# Shaping a nanobody against a bacterial peroxiredoxin

The target, a bacterial thioredoxin-dependent peroxiredoxin: MTPRKKPLQTGERAPDFTLDDQEGQPVASADLRREGCVVVYFYPKDDTPGCTVQACSFRDHFADFQDAGASVVGISSDSVASHRAFAERHRLPFTLLADRGGKVRAAFGVPKTLGLLDGRMTFVIDREGVVRHTFNSQIRARKHIEEALGVVRSLVG

The starting nanobody (VHH): QVQLQESGGGLVQAGGSLRLSCAASGQTSSRYAMGWFRQAPGKEREFVALIFLFDGVTYYADSVQGRFTISRDNAETTVYLQMNSLKPEDTAVYYCAAYRLDKNGTKFTPQYWGQGTQVTVSS

The site on the target includes a loop from P111 to L117, rich in leucine, and a stretch where K45 and T48 lead into the helical residues P49, G50 and C51. Strand residues R120, N136 and S137 and loop residue I139 complete it.

Every structure and effect described here comes from computation, not measurement. Numbering runs sequentially along each chain and follows no antibody scheme. Each round makes replacements in the binder and is compared with the reference, the best design so far. Initially this is the starting nanobody, which cannot be placed reliably on the target.

## CDR2 and CDR3 side chains

Round 1 makes N104V in CDR3, predicted to preserve affinity. The valine only grazes target L114, so it probably buries little hydrophobic surface. The reference keeps N104.

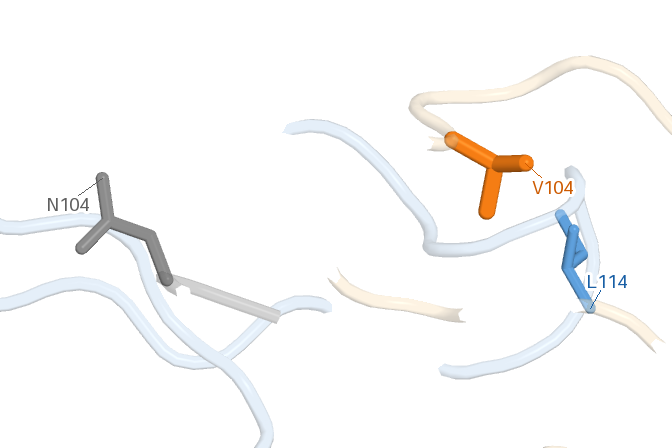
N104V near target L114, with the old binder overlaid on the new pose (old side chain gray, new orange, target residues blue). Throughout, dashed lines are the polar contacts of just the one model drawn; a bond that most other predictions lack is treated as absent in the text.

In round 2, the prediction has F52Y+F54S binding worse than the reference. In CDR2, one ring gains a hydroxyl and another gives way to a small polar group. Neither design has a trustworthy pose, so contacts cannot explain the decline.

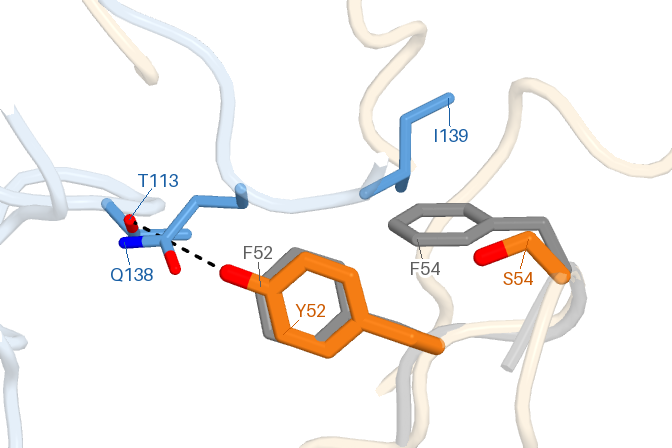
F52Y+F54S with target T113, Q138 and I139, the old binder overlaid on the new pose.

Round 3 tries F54N alone, and predicted affinity is compromised. The pose remains uncertain, but both variants with a small polar residue here fare worse, suggesting that the phenyl ring is useful.

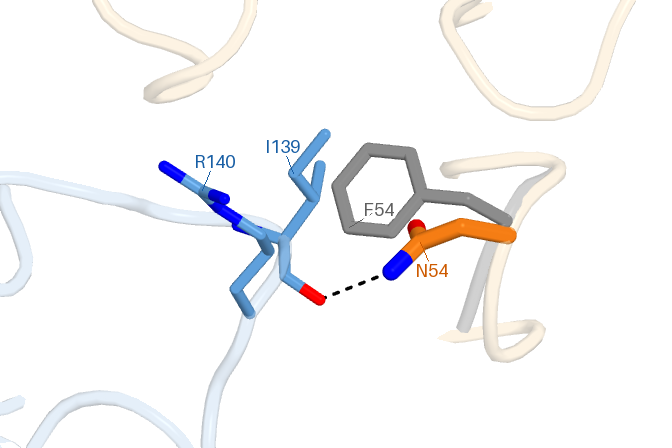
F54N with target I139 and R140, the old binder overlaid on the new pose.

Round 4, T106I in CDR3, is computed to lower affinity. Isoleucine keeps threonine's branching but lacks its hydroxyl. Without a reliable pose, the cause stays open.

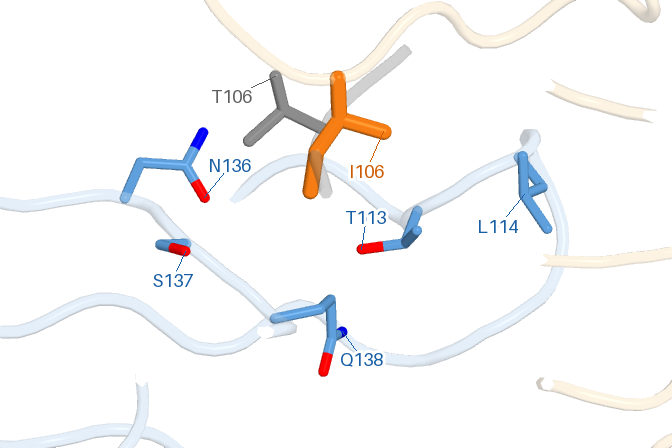
T106I with target T113, L114, N136, S137 and Q138.

In round 5, F52P+Y99G is predicted to bind less well than the reference. CDR2 and CDR3 each lose a ring, while proline restricts the backbone and glycine loosens it. No dependable pose emerges to distinguish these effects.

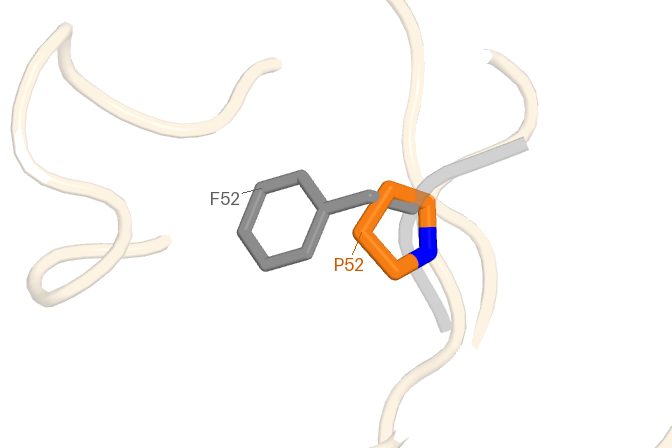
F52P, with the old binder overlaid on the new pose and no target residue near enough to draw.

Round 6 brings F52I+Y99I, and modelled affinity suffers. Hydrophobic side chains at both positions are apparently not enough, though the binder's placement is unresolved and neither replacement can be blamed alone.

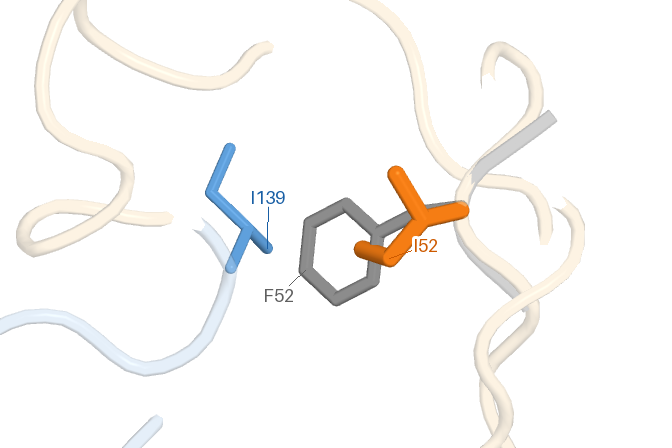
F52I with target I139, the old binder overlaid on the new pose.

Round 7, F108I in CDR3, is predicted to be affinity-preserving. The isoleucine rests against target L114, a reasonable pairing of aliphatic groups that brings no clear advantage. The starting nanobody remains the reference.

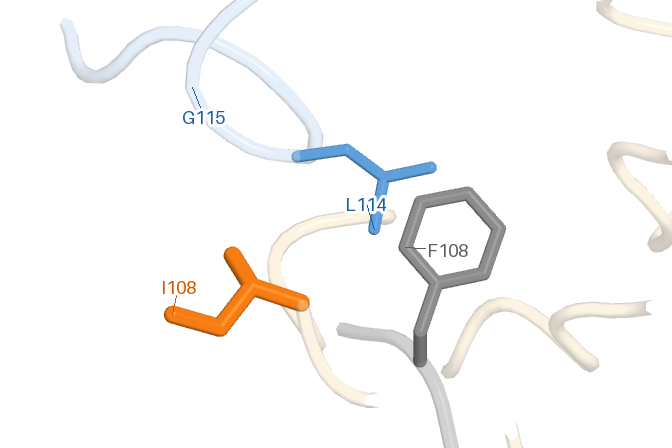
F108I with target L114 and G115, the old binder overlaid on the new pose.

## CDR2 and the surface around target T48

In round 8, V57I binds better than the reference, according to the prediction. The binder now has a defined pose, with I57 against target T48 and L117. The extra carbon plausibly helps fill the space between these two target segments. V57I is carried forward.

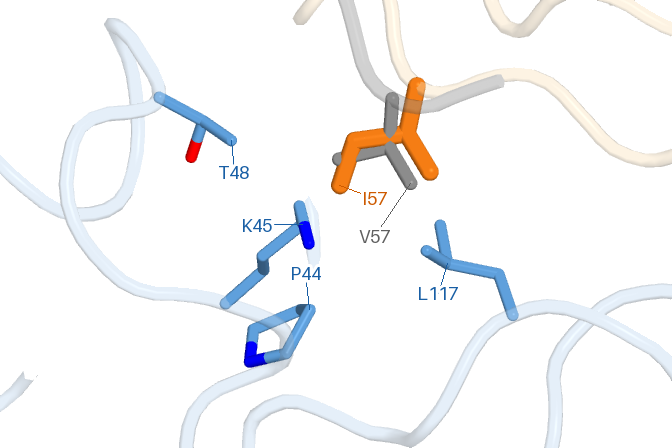
V57I with target P44, K45, T48 and L117.

Round 9 tests F54W+I57T, and predicted affinity is severely compromised. In the reference, binder F54 lies against target L117, Q138 and I139, and binder I57 against T48 and L117. The variant has no reliable pose. Tryptophan may be too bulky, threonine too small and polar, or both.

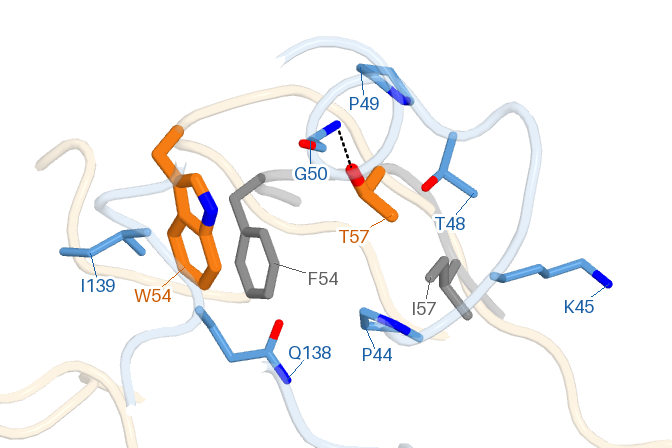
F54W+I57T with target P44, K45, T48, P49, G50, Q138 and I139.

Round 10, D55E+G105S, is computed to enhance affinity greatly. Binder D55 only skims target T48, P49, G50 and R120. E55, one methylene longer, forms a salt bridge with R120, hydrogen-bonds to T48 and the backbone of G50 and C51, and packs against T48 and G50. Backbone NH groups at the start of a helix generally welcome a carboxylate, and glutamate seems to have the reach for them.

Meanwhile, the backbone hydrogen bond from binder G105 to target T113 gives way to one between the backbones of S105 and target L114. Binder N104 gains packing and a hydrogen bond to the backbone of target N136. Binder F54 trades target L117 and Q138 for G50, and binder Y59 also leaves L117. The glutamate's chemistry is persuasive, but the gain belongs to the pair, and both enter the reference.

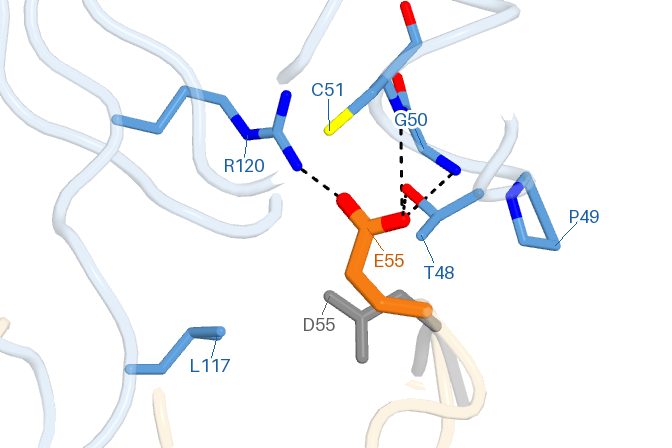
D55E with target T48, P49, G50, C51, L117 and R120.

## Along the target's leucine-rich loop

In round 11, Y99N is expected to bind better than the reference. Both tyrosine and asparagine sit against target L114. Binder F108, however, gives up its contact with target L116 and gains a main-chain hydrogen bond with L114. The smaller residue may let CDR3 settle along the target's backbone. Y99N is kept.

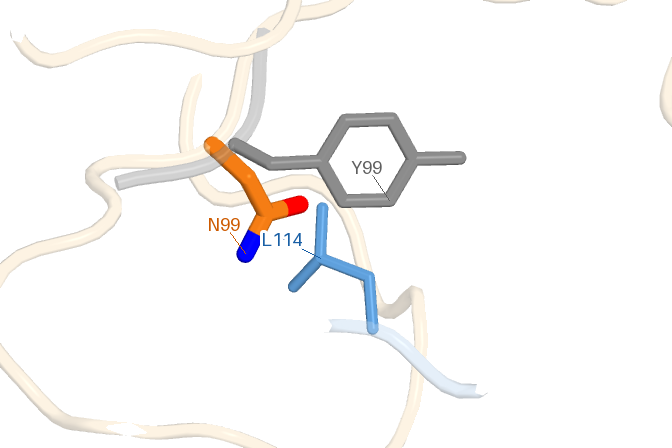
Y99N with target L114.

Round 12 introduces N99L+K107F, and modelled affinity falls sharply. In the reference, binder N99 contacts target L114, while binder K107 only brushes L114 and G115. The variant cannot be placed with confidence, so the cause is unclear. Adding hydrophobic groups near a leucine-rich loop does not automatically help.

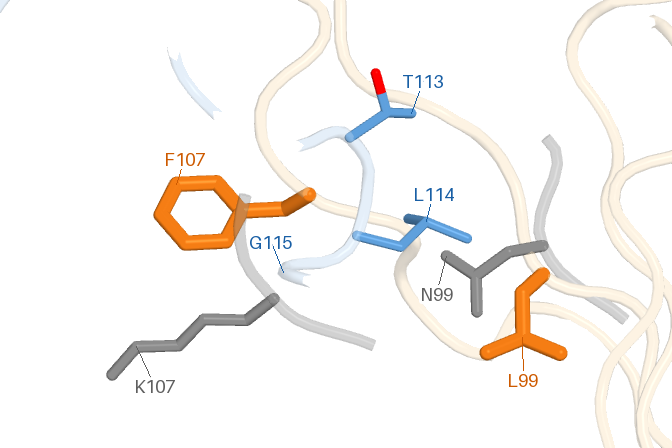
N99L+K107F with target T113, L114 and G115, the variant overlaid on the earlier pose.

Round 13, I57Y+K107W, is predicted to be strongly affinity-lowering. The pose shifts: where I57 meets target K45, T48 and L117, Y57 meets P49 and G50. Binder E55 loses its packing against T48 and G50 and its hydrogen bond to the C51 backbone. W107 finds no steady partner in place of lysine's light contacts. The tyrosine may be crowding E55, although the tryptophan could also contribute.

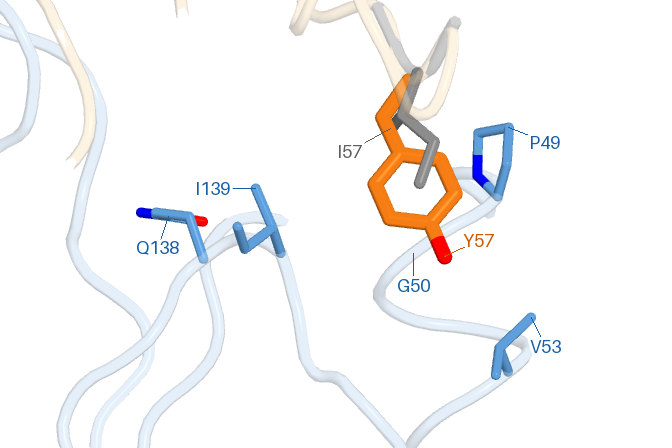
I57Y with target P49, G50, V53, Q138 and I139, the old binder overlaid on the new pose.

In round 14, the prediction has F52G binding far worse than the reference. The F52 ring spans target T113, L114, L116 and L117, whereas glycine hardly reaches L117. Binder I57 also loses target L117, and binder Y59 and N104 lose their hydrogen bonds to the backbones of target L116 and N136, respectively. Binder F47, L50 and F108 pick up contacts with the target's leucines, but these do not compensate. This single replacement suggests that the ring both covers the loop and holds other contacts in place.

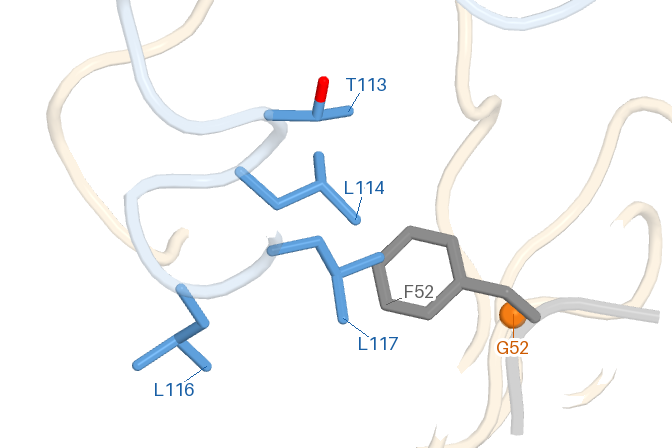
F52G with target T113, L114, L116 and L117.

Round 15 makes T106K, and computed affinity is heavily compromised. Either residue forms a main-chain hydrogen bond with target G115, yet in the variant binder N104 loses its packing and hydrogen bond at target N136. Since isoleucine also fares worse here, on the starting nanobody, threonine's small size or hydroxyl may help shape CDR3.

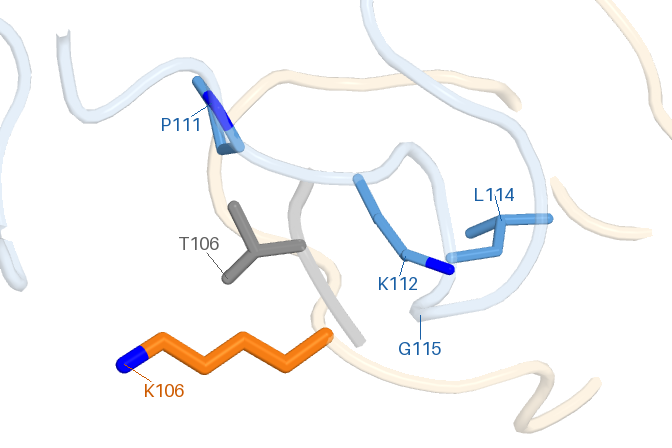
T106K with target P111, K112, L114 and G115.

Round 16, S105Y+F108I, is predicted to lower affinity greatly. Both original residues hydrogen-bond to target L114, backbone to backbone, and F108 also leans on it. The variant has no dependable pose. F108I is neutral in round 7, which casts suspicion on the bulky tyrosine, but that result comes from a different reference and may not transfer.

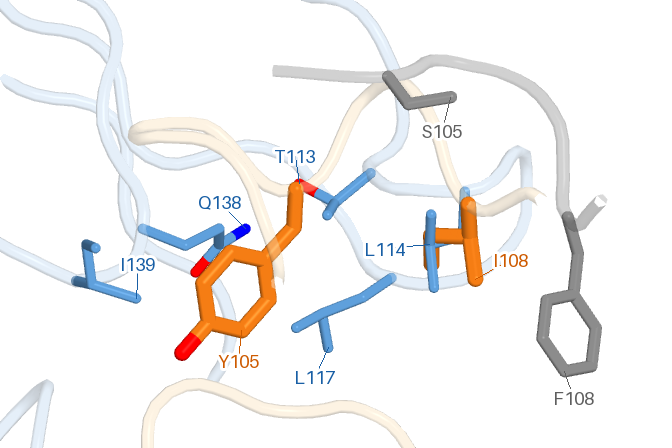
S105Y+F108I with target T113, L114, L117, Q138 and I139, the variant overlaid on the earlier pose.

## The whole interface

The best design is the one from round 11, carrying D55E+V57I+Y99N+G105S. Its interface is confidently modelled, and it is predicted to bind far better than the start.

Its sequence: QVQLQESGGGLVQAGGSLRLSCAASGQTSSRYAMGWFRQAPGKEREFVALIFLFEGITYYADSVQGRFTISRDNAETTVYLQMNSLKPEDTAVYYCAANRLDKNSTKFTPQYWGQGTQVTVSS

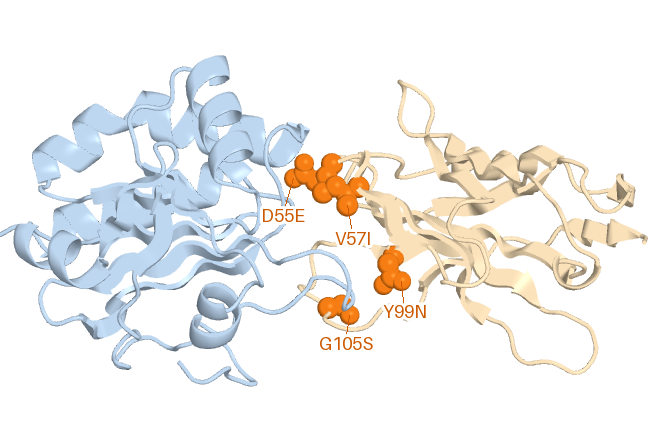
The final complex, with the target pale blue, the binder pale orange and side chains that differ from the start as orange spheres.

In CDR2, the predictions favor a charged anchor beside hydrophobic packing. Glutamate at 55 reaches target T48, R120 and the backbone of G50 and C51. Isoleucine at 57 bridges target K45, T48 and L117, while phenylalanine at 52 covers the leucine-rich loop. Binder F54 and Y59 support them at target G50 and L116.

In CDR3, they favor backbone pairing with target L114 and G115 through binder S105, T106 and F108, with a compact asparagine at 99. Binder N104 holds target N136, and binder L101 joins R31 of CDR1 against target I139.

The predictions argue against removing the rings at 52 and 54, or exchanging T106 for isoleucine or lysine. Larger aromatic residues at 54, 57, 105 and 107 also look unfavorable, although each appears only alongside another replacement.